Substitutions in a minibinder against a GRF-like zinc ribbon protein

The target is a GRF-like zinc ribbon domain-containing protein from the fungal order Pleosporales. Its binding site consists mainly of a loop and the adjoining helix near the C-terminus.

Target sequence: MTTSSTPAYPSRCRRCDSRVTLMFTRSNNRIGNAGRPYYKCLTCTKFLCFADSRGLDPSNPLCSCGIPSRRQISGPARCVPRGLHYVCSQGGCSFYSPMHGDYGQISLDEEIASLFIQLSFI

Starting minibinder, 67 residues: QKFIKKELEQLKVLQKIVISFKERFDEEAKDNKGEDPDEKEQIKKIKPELDELLERLEVRAKKAKKQ

Backbone model:
Amino acid sequence: MTTSSTPAYPSRCRRCDSRVTLMFTRSNNRIGNAGRPYYKCLTCTKFLCFADSRGLDPSNPLCSCGIPSRRQISGPARCVPRGLHYVCSQGGCSFYSPMHGDYGQISLDEEIASLFIQLSFI
Amino acid sequence: QKFIKKELEQLKVLQKIVISFKERFDEEAKDNKGEDPDEKEQIKKIKPELDELLERLEVRAKKAKKQ
């Protein structure tokens, strides 16, 4: 488990081959993502991936690209608020995998989500 | 009834995530002893936060079992 290096990211959008643009989430983002770096394709107007190491873990499920995915939570207004799921960590595929148990999608309450964010688990 | 089982399942899953990370973290802390001062300072900051998170998850699990 590392705390230092930035993961490799594609320099181009996989849909249109345009160069991606590094952007930062707005300061008023309310689910713990404020000020977070991410890559976006401005030609397709599509979010690709976050540019930091939050949610990365070598034990995460592999995405369709064959690399470990990124753990995230959904927003508070979604069907399962703060539901755990995995996405492609480098914006290279459309992998999306909710973490399910026997009783539905695993989710975090606000207090635990805050602690997970603080420790970069999500 | 189902709400309690769902909560206990979620807490168990979250505990596994945290424990797995803590075990890897503790092993890396032993291997990095005295070698890199920046990593040593990072270990000092993170370890009590991990322990606090595990405690909070355990308290929640105990409360859920009493319901």

Nothing here is measured in a binding experiment; all structures and effects are computed predictions.

The target loop from G101 to S107 offers backbone groups for hydrogen bonding. It leads to the acidic D109 and E111 and to a hydrophobic surface formed by L108, I112, L115, F116, L119 and F121. Binder helix 1 meets the loop through E9 and Q10, and the hydrophobic surface through L14, I17, V18 and F21. Binder helix 2 adds L50, L53 and L57, while its R56 and R60 face the acids. Each mutant is built on and compared with the current lead, initially the starting design.

The V13S mutant is predicted to bind about as well as the starting design. On helix 1, serine keeps valine's contact with target I106, and binder I17 gains contacts with target R71 and M99. A branched hydrophobic side chain seems unnecessary here, but the current lead is unchanged.

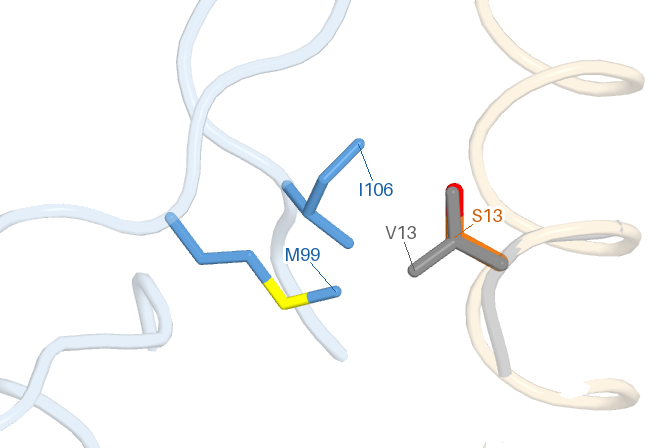
V13S near target M99 and I106, with the old side chain in gray, the new one in orange and target residues in blue. Throughout, dashed lines are the polar contacts of just the one model drawn; the description keeps to bonds found in a majority of the models.

For Q10L+V13F, predicted binding deteriorates sharply. Binder Q10 lies against target I106 and hydrogen bonds to the backbone and side chain of S107, whereas leucine only grazes the loop. Phenylalanine at position 13 still meets target I106. The lost hydrogen bonds are a plausible cause, although this mutant cannot separate the substitutions. Neither is kept.

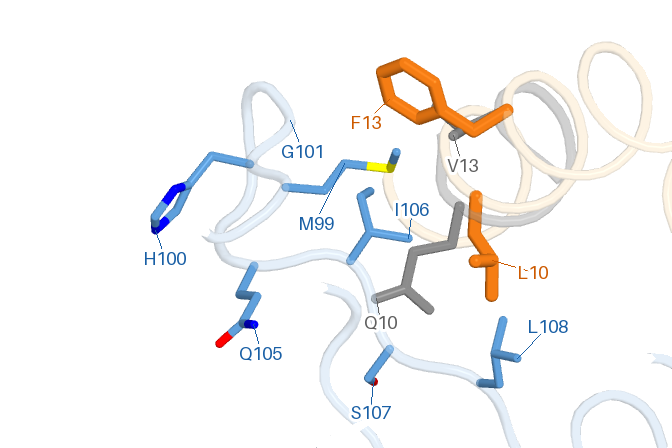
Q10L+V13F beside target M99, G101, I106, S107 and L108.

The prediction for K5M+R56F is that binding is up. On helix 1, methionine rests against target Y103 as lysine does. On helix 2, phenylalanine gives up the salt bridge to target E111 but still touches that residue and also reaches L115. Binder L14 and I17 gain contacts with target I112 and F121, respectively. Added hydrophobic contact may outweigh the lost charge pair, though neither substitution can be credited alone. This mutant becomes the current lead.

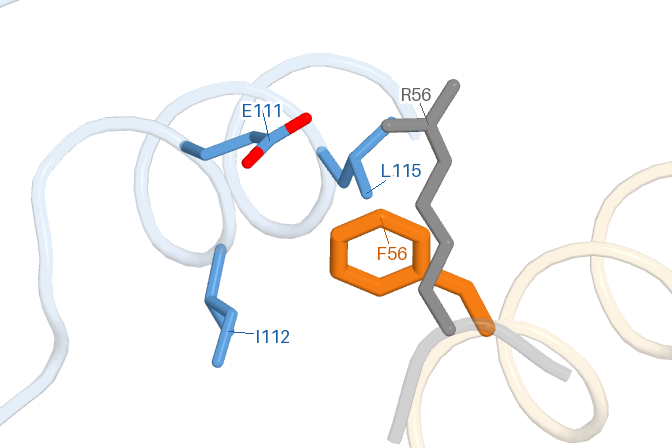
R56F with target E111, I112 and L115.

The L14A+R60K mutant is predicted to bind far worse and is discarded. Binder L14 spans target L108, I112 and F116, while alanine reaches only F116. Lysine at position 60 preserves the salt bridges to target D109 and E111 and adds contact with I112. The shortened side chain at position 14 is therefore the likelier cause.

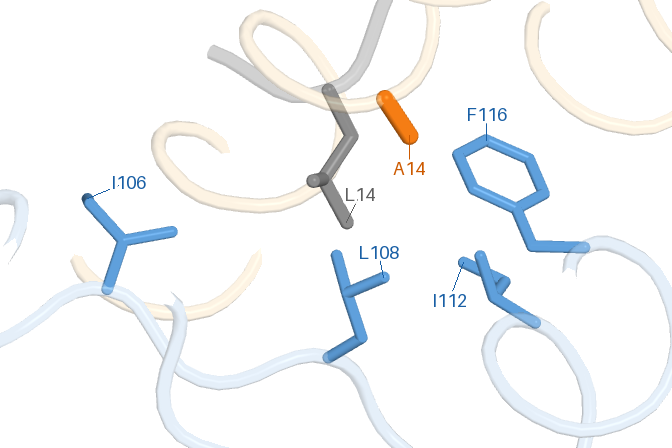
L14A facing target I106, L108, I112 and F116.

With L50Y+L57I, both on helix 2, modelled binding weakens greatly. Tyrosine retains the contact with target F121 and adds L119, but isoleucine loses leucine's hold on target I112. Binder Q10 also loses its hydrogen bonds to target S107. Either the bulky ring or the altered branching may unsettle the fit, and both leucines stay.

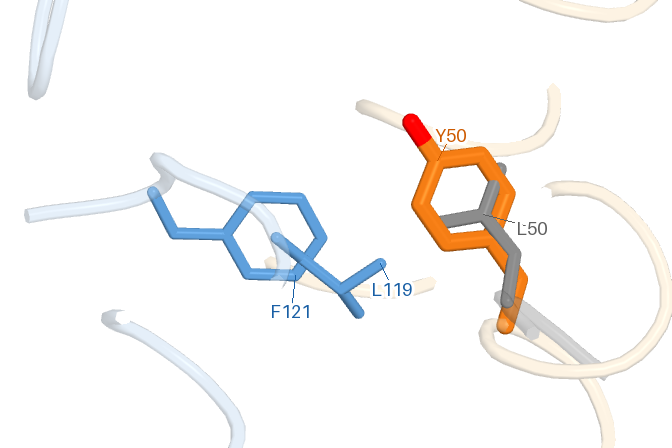
L50Y next to target L119 and F121.

For V18T, computed binding is down. Valine on helix 1 touches target F116 and F121, whereas threonine holds only F121, and binder I17 and L53 lose contact with that ring. Threonine resembles valine in shape, so the cost probably comes from placing a hydroxyl against an aromatic surface. Valine is retained.

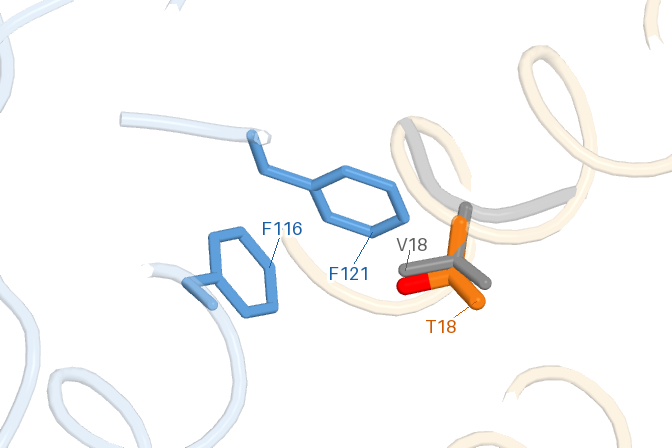
V18T beside target F116 and F121.

The Q10L mutant is predicted to bind far worse than the current lead. Leucine cannot reproduce glutamine's hydrogen bonds to target S107, and binder E9 and V13 lose contact with target I106. Polar anchoring at position 10 appears to hold helix 1 against the loop. The substitution is rejected, and it could by itself account for the Q10L+V13F result.

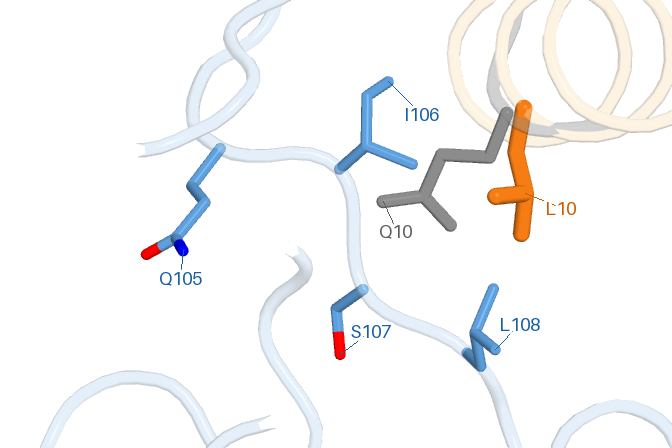
Q10L along target Q105, I106, S107 and L108.

For L53W, binding is expected to deteriorate severely. Leucine on helix 2 nestles among target L115, F116, L119 and F121, while tryptophan contacts only L115 and L119. Binder E9 and Q10 also lose some of their loop contacts. The indole is probably too large for this space, and leucine stays.

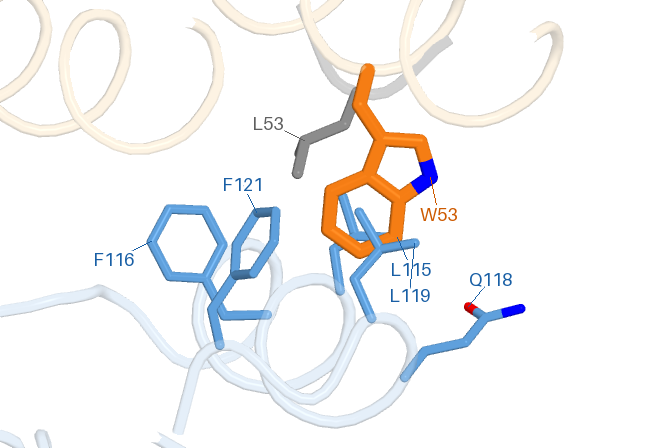
L53W among target L115, F116, Q118, L119 and F121.

When V13S is made on the K5M+R56F background, predicted binding is flat. Serine again preserves the contact with target I106, and binder I17 picks up target M99. Position 13 thus seems to tolerate a small polar residue in both backgrounds, and the current lead stands.

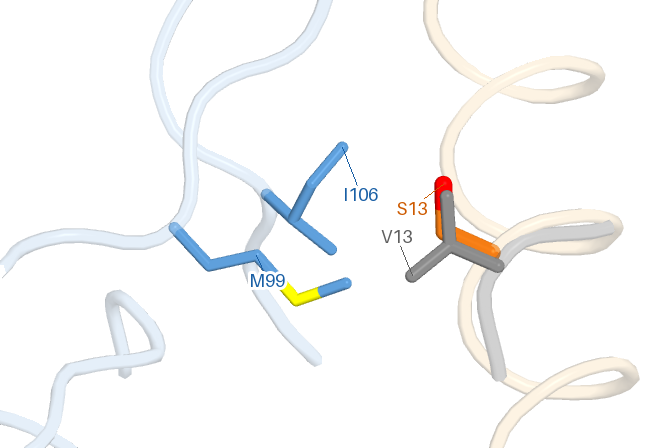
V13S with target M99 and I106.

The Q10Y mutant is modelled as binding worse and is not kept. Tyrosine lies against target I106 and L108 and hydrogen bonds to D109 instead of S107. Binder E9 loses its hydrogen bond to the target Y103 backbone. The new polar contacts may partly replace the old, which would explain a smaller penalty than with leucine.

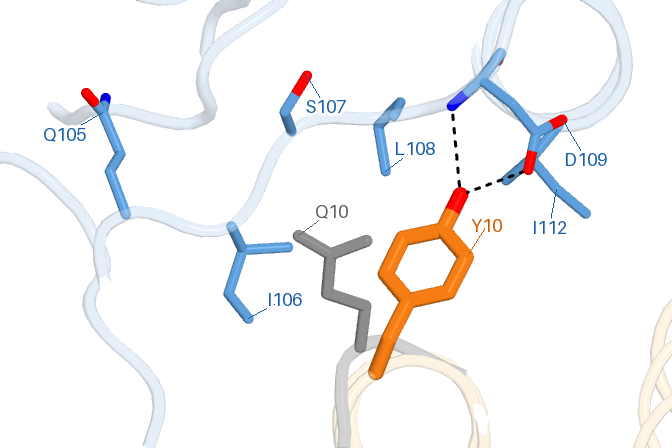
Q10Y near target I106, S107, L108, D109 and I112.

For S20D+R60K, predicted binding persists essentially unchanged, and neither substitution is adopted. Binder position 20 has no stable target contact as serine or aspartate. Lysine at position 60 pairs with target D109 and E111 as arginine does and also touches I112. Either positive residue appears sufficient, which further implicates L14A in the earlier L14A+R60K loss.

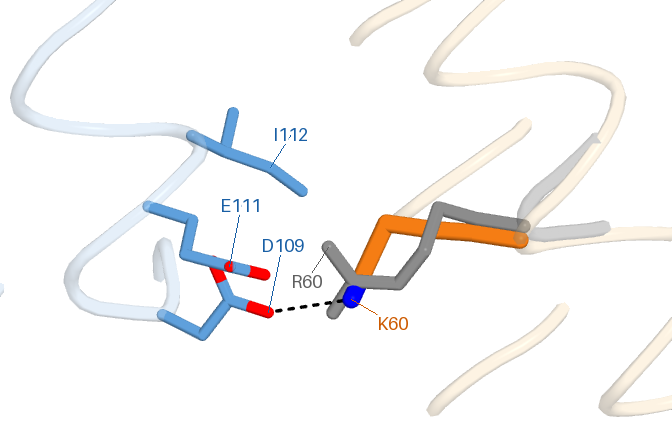
R60K opposite target D109, E111 and I112.

The prediction for I17L is that binding is down. Isoleucine on helix 1 contacts target F121, whereas leucine turns to target R71 and M99, and binder E9 and Q10 lose part of their hydrogen bonding to the loop. Because these side chains are isomers, shape probably matters here more than hydrophobicity alone. Isoleucine is retained.

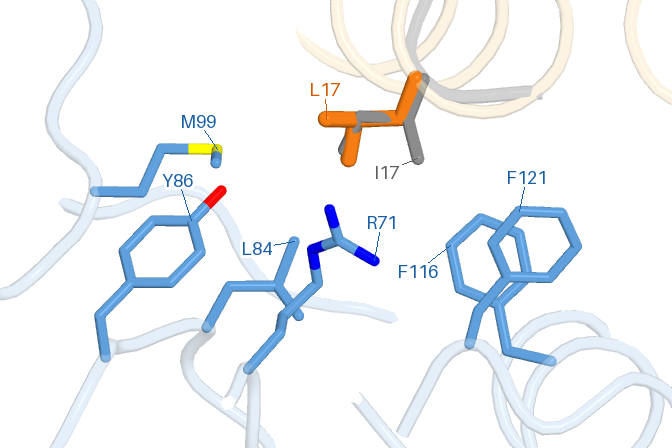
I17L with target R71, M99, F116 and F121.

The F21Y+F56P mutant is predicted to bind far worse and is dropped. Binder position 21 loses target F121, position 56 loses target E111 and L115, and the binder shifts on the target, bringing its Q10 to the backbone of target D109. Proline lacks a backbone amide hydrogen and may distort helix 2, but the tyrosine's share of the effect is unresolved.

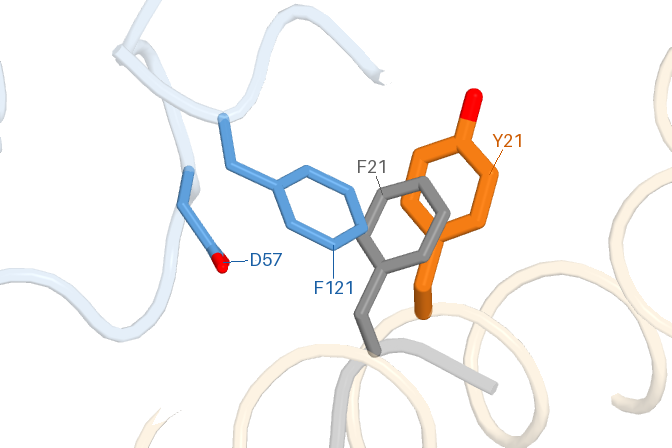
F21Y near target D57 and F121.

With P37K, modelled binding stays about the same. Neither proline nor lysine makes a lasting target contact from this position early in helix 2, consistent with the neutral result. The current lead keeps its proline.

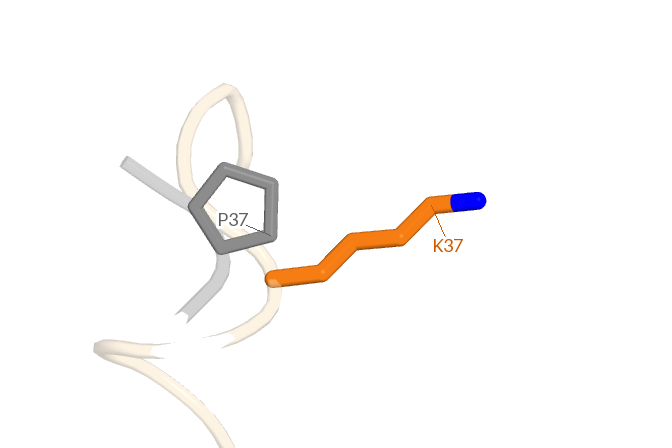
P37K, with no target residue close enough to be drawn.

For Q10S+L57F, computed binding falls. Serine keeps the hydrogen bond to the target S107 backbone but loses glutamine's other contacts with I106 and S107. Phenylalanine retains target I112 and adds F116, while neighboring binder L53 loses target L119 and F121. A shorter loop anchor and crowding on helix 2 could each contribute, and neither substitution is carried forward.

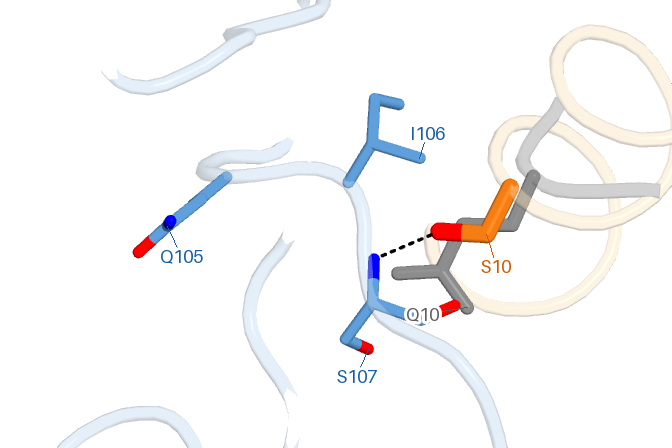
Q10S beside target Q105, I106 and S107.

The E9D mutant is predicted to bind about as well as the current lead, which it does not replace. Binder E9 contacts target G101, D102, Y103 and I106 and hydrogen bonds to the D102 and Y103 backbone, despite the like charge of D102. The shorter aspartate keeps the D102 backbone bond but loses the Y103 bond and the I106 contact. Binder Q10 also loses its bond to the target S107 side chain. These losses seem tolerable here, perhaps offset by new helix 1 contacts with target M99 and I106.

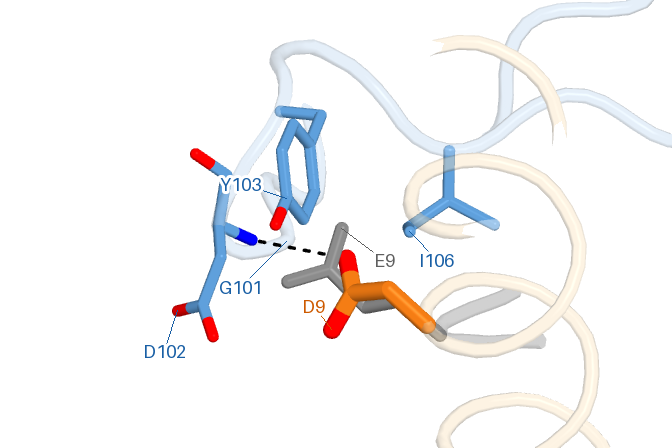
E9D against target G101, D102, Y103 and I106.

For E9R, predicted binding deteriorates steeply. Arginine forms a salt bridge with target D102 but gives up glutamate's backbone hydrogen bonds and close fit to the loop. Together with E9D, this suggests that a carboxylate accepting hydrogen bonds from the backbone matters more than complementing the nearby charge. Glutamate stays.

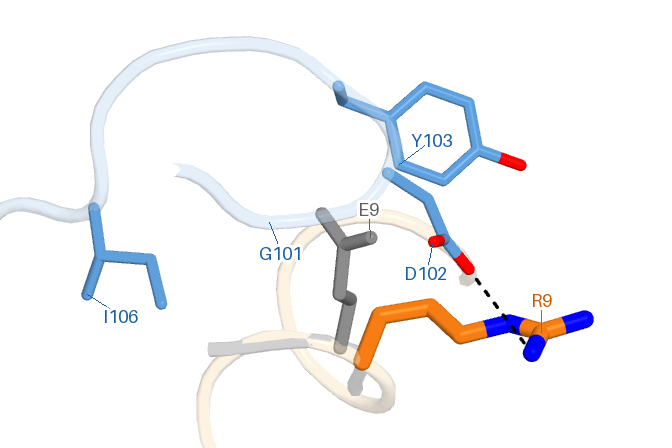
E9R against target G101, D102, Y103 and I106.

The prediction for F21T is that binding is up. Threonine on helix 1 keeps phenylalanine's contact with target F121 and adds target M1. The smaller side chain may leave room for the target's N-terminus, although so modest a contact change explains the gain only tentatively. F21T joins K5M+R56F in the current lead.

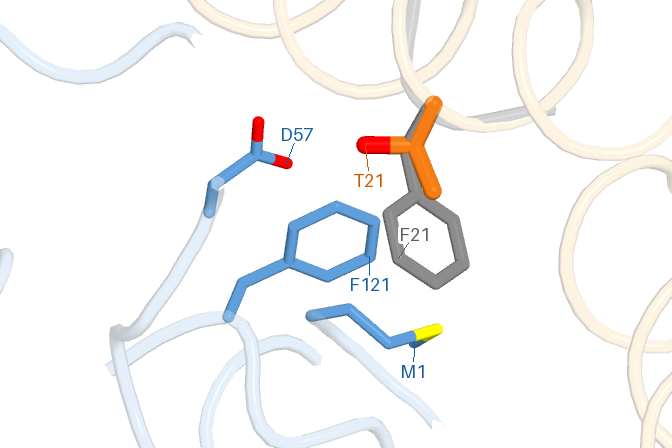
F21T with target M1, D57 and F121.

On this background, the V18T mutant is predicted to bind far worse. Threonine again keeps target F121 and loses F116, and a new contact between binder L50 and target L119 does not compensate. The result supports a need for a nonpolar residue, though the contacts do not explain why the penalty is larger than before. Valine is kept.

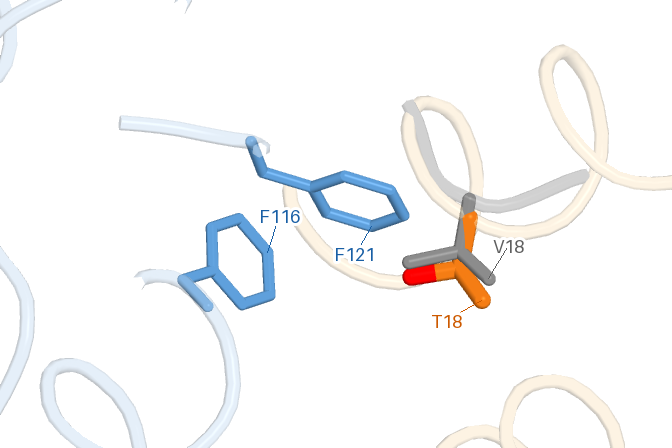
V18T next to target F116 and F121.

The best design overall is K5M+F21T+R56F, which has a confidently modelled interface and is predicted to bind better than the starting design.

Final sequence: QKFIMKELEQLKVLQKIVISTKERFDEEAKDNKGEDPDEKEQIKKIKPELDELLEFLEVRAKKAKKQ

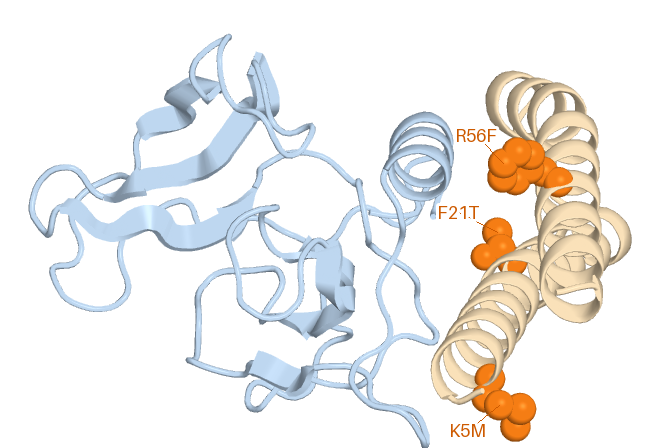
The whole final complex, with the target in pale blue, the binder in pale orange and the side chains that differ from the start as orange spheres.

The predictions favor a binder that anchors the target loop with polar groups and covers the adjoining hydrophobic surface with closely fitting aliphatic side chains. At the loop, this means glutamate or aspartate at binder position 9 for the backbone around target D102, and glutamine at position 10 for target S107. Over the surface around target I112, F116 and F121, the favored binder residues are L14, I17, V18 and L53, with leucines at 50 and 57; the evidence for 14, 50 and 57 comes only from paired substitutions. Arginine or lysine at binder position 60 suits target D109 and E111. Threonine is preferred to phenylalanine at 21, and binder M5 and F56 are favored as a pair, while positions 13, 20 and 37 show some latitude.

The predictions argue against arginine at binder position 9, leucine or tyrosine at 10, altered branching at 17, a hydroxyl at 18 and tryptophan at 53. Less directly, they also discourage shortening binder L14 or placing proline in the contact region of helix 2.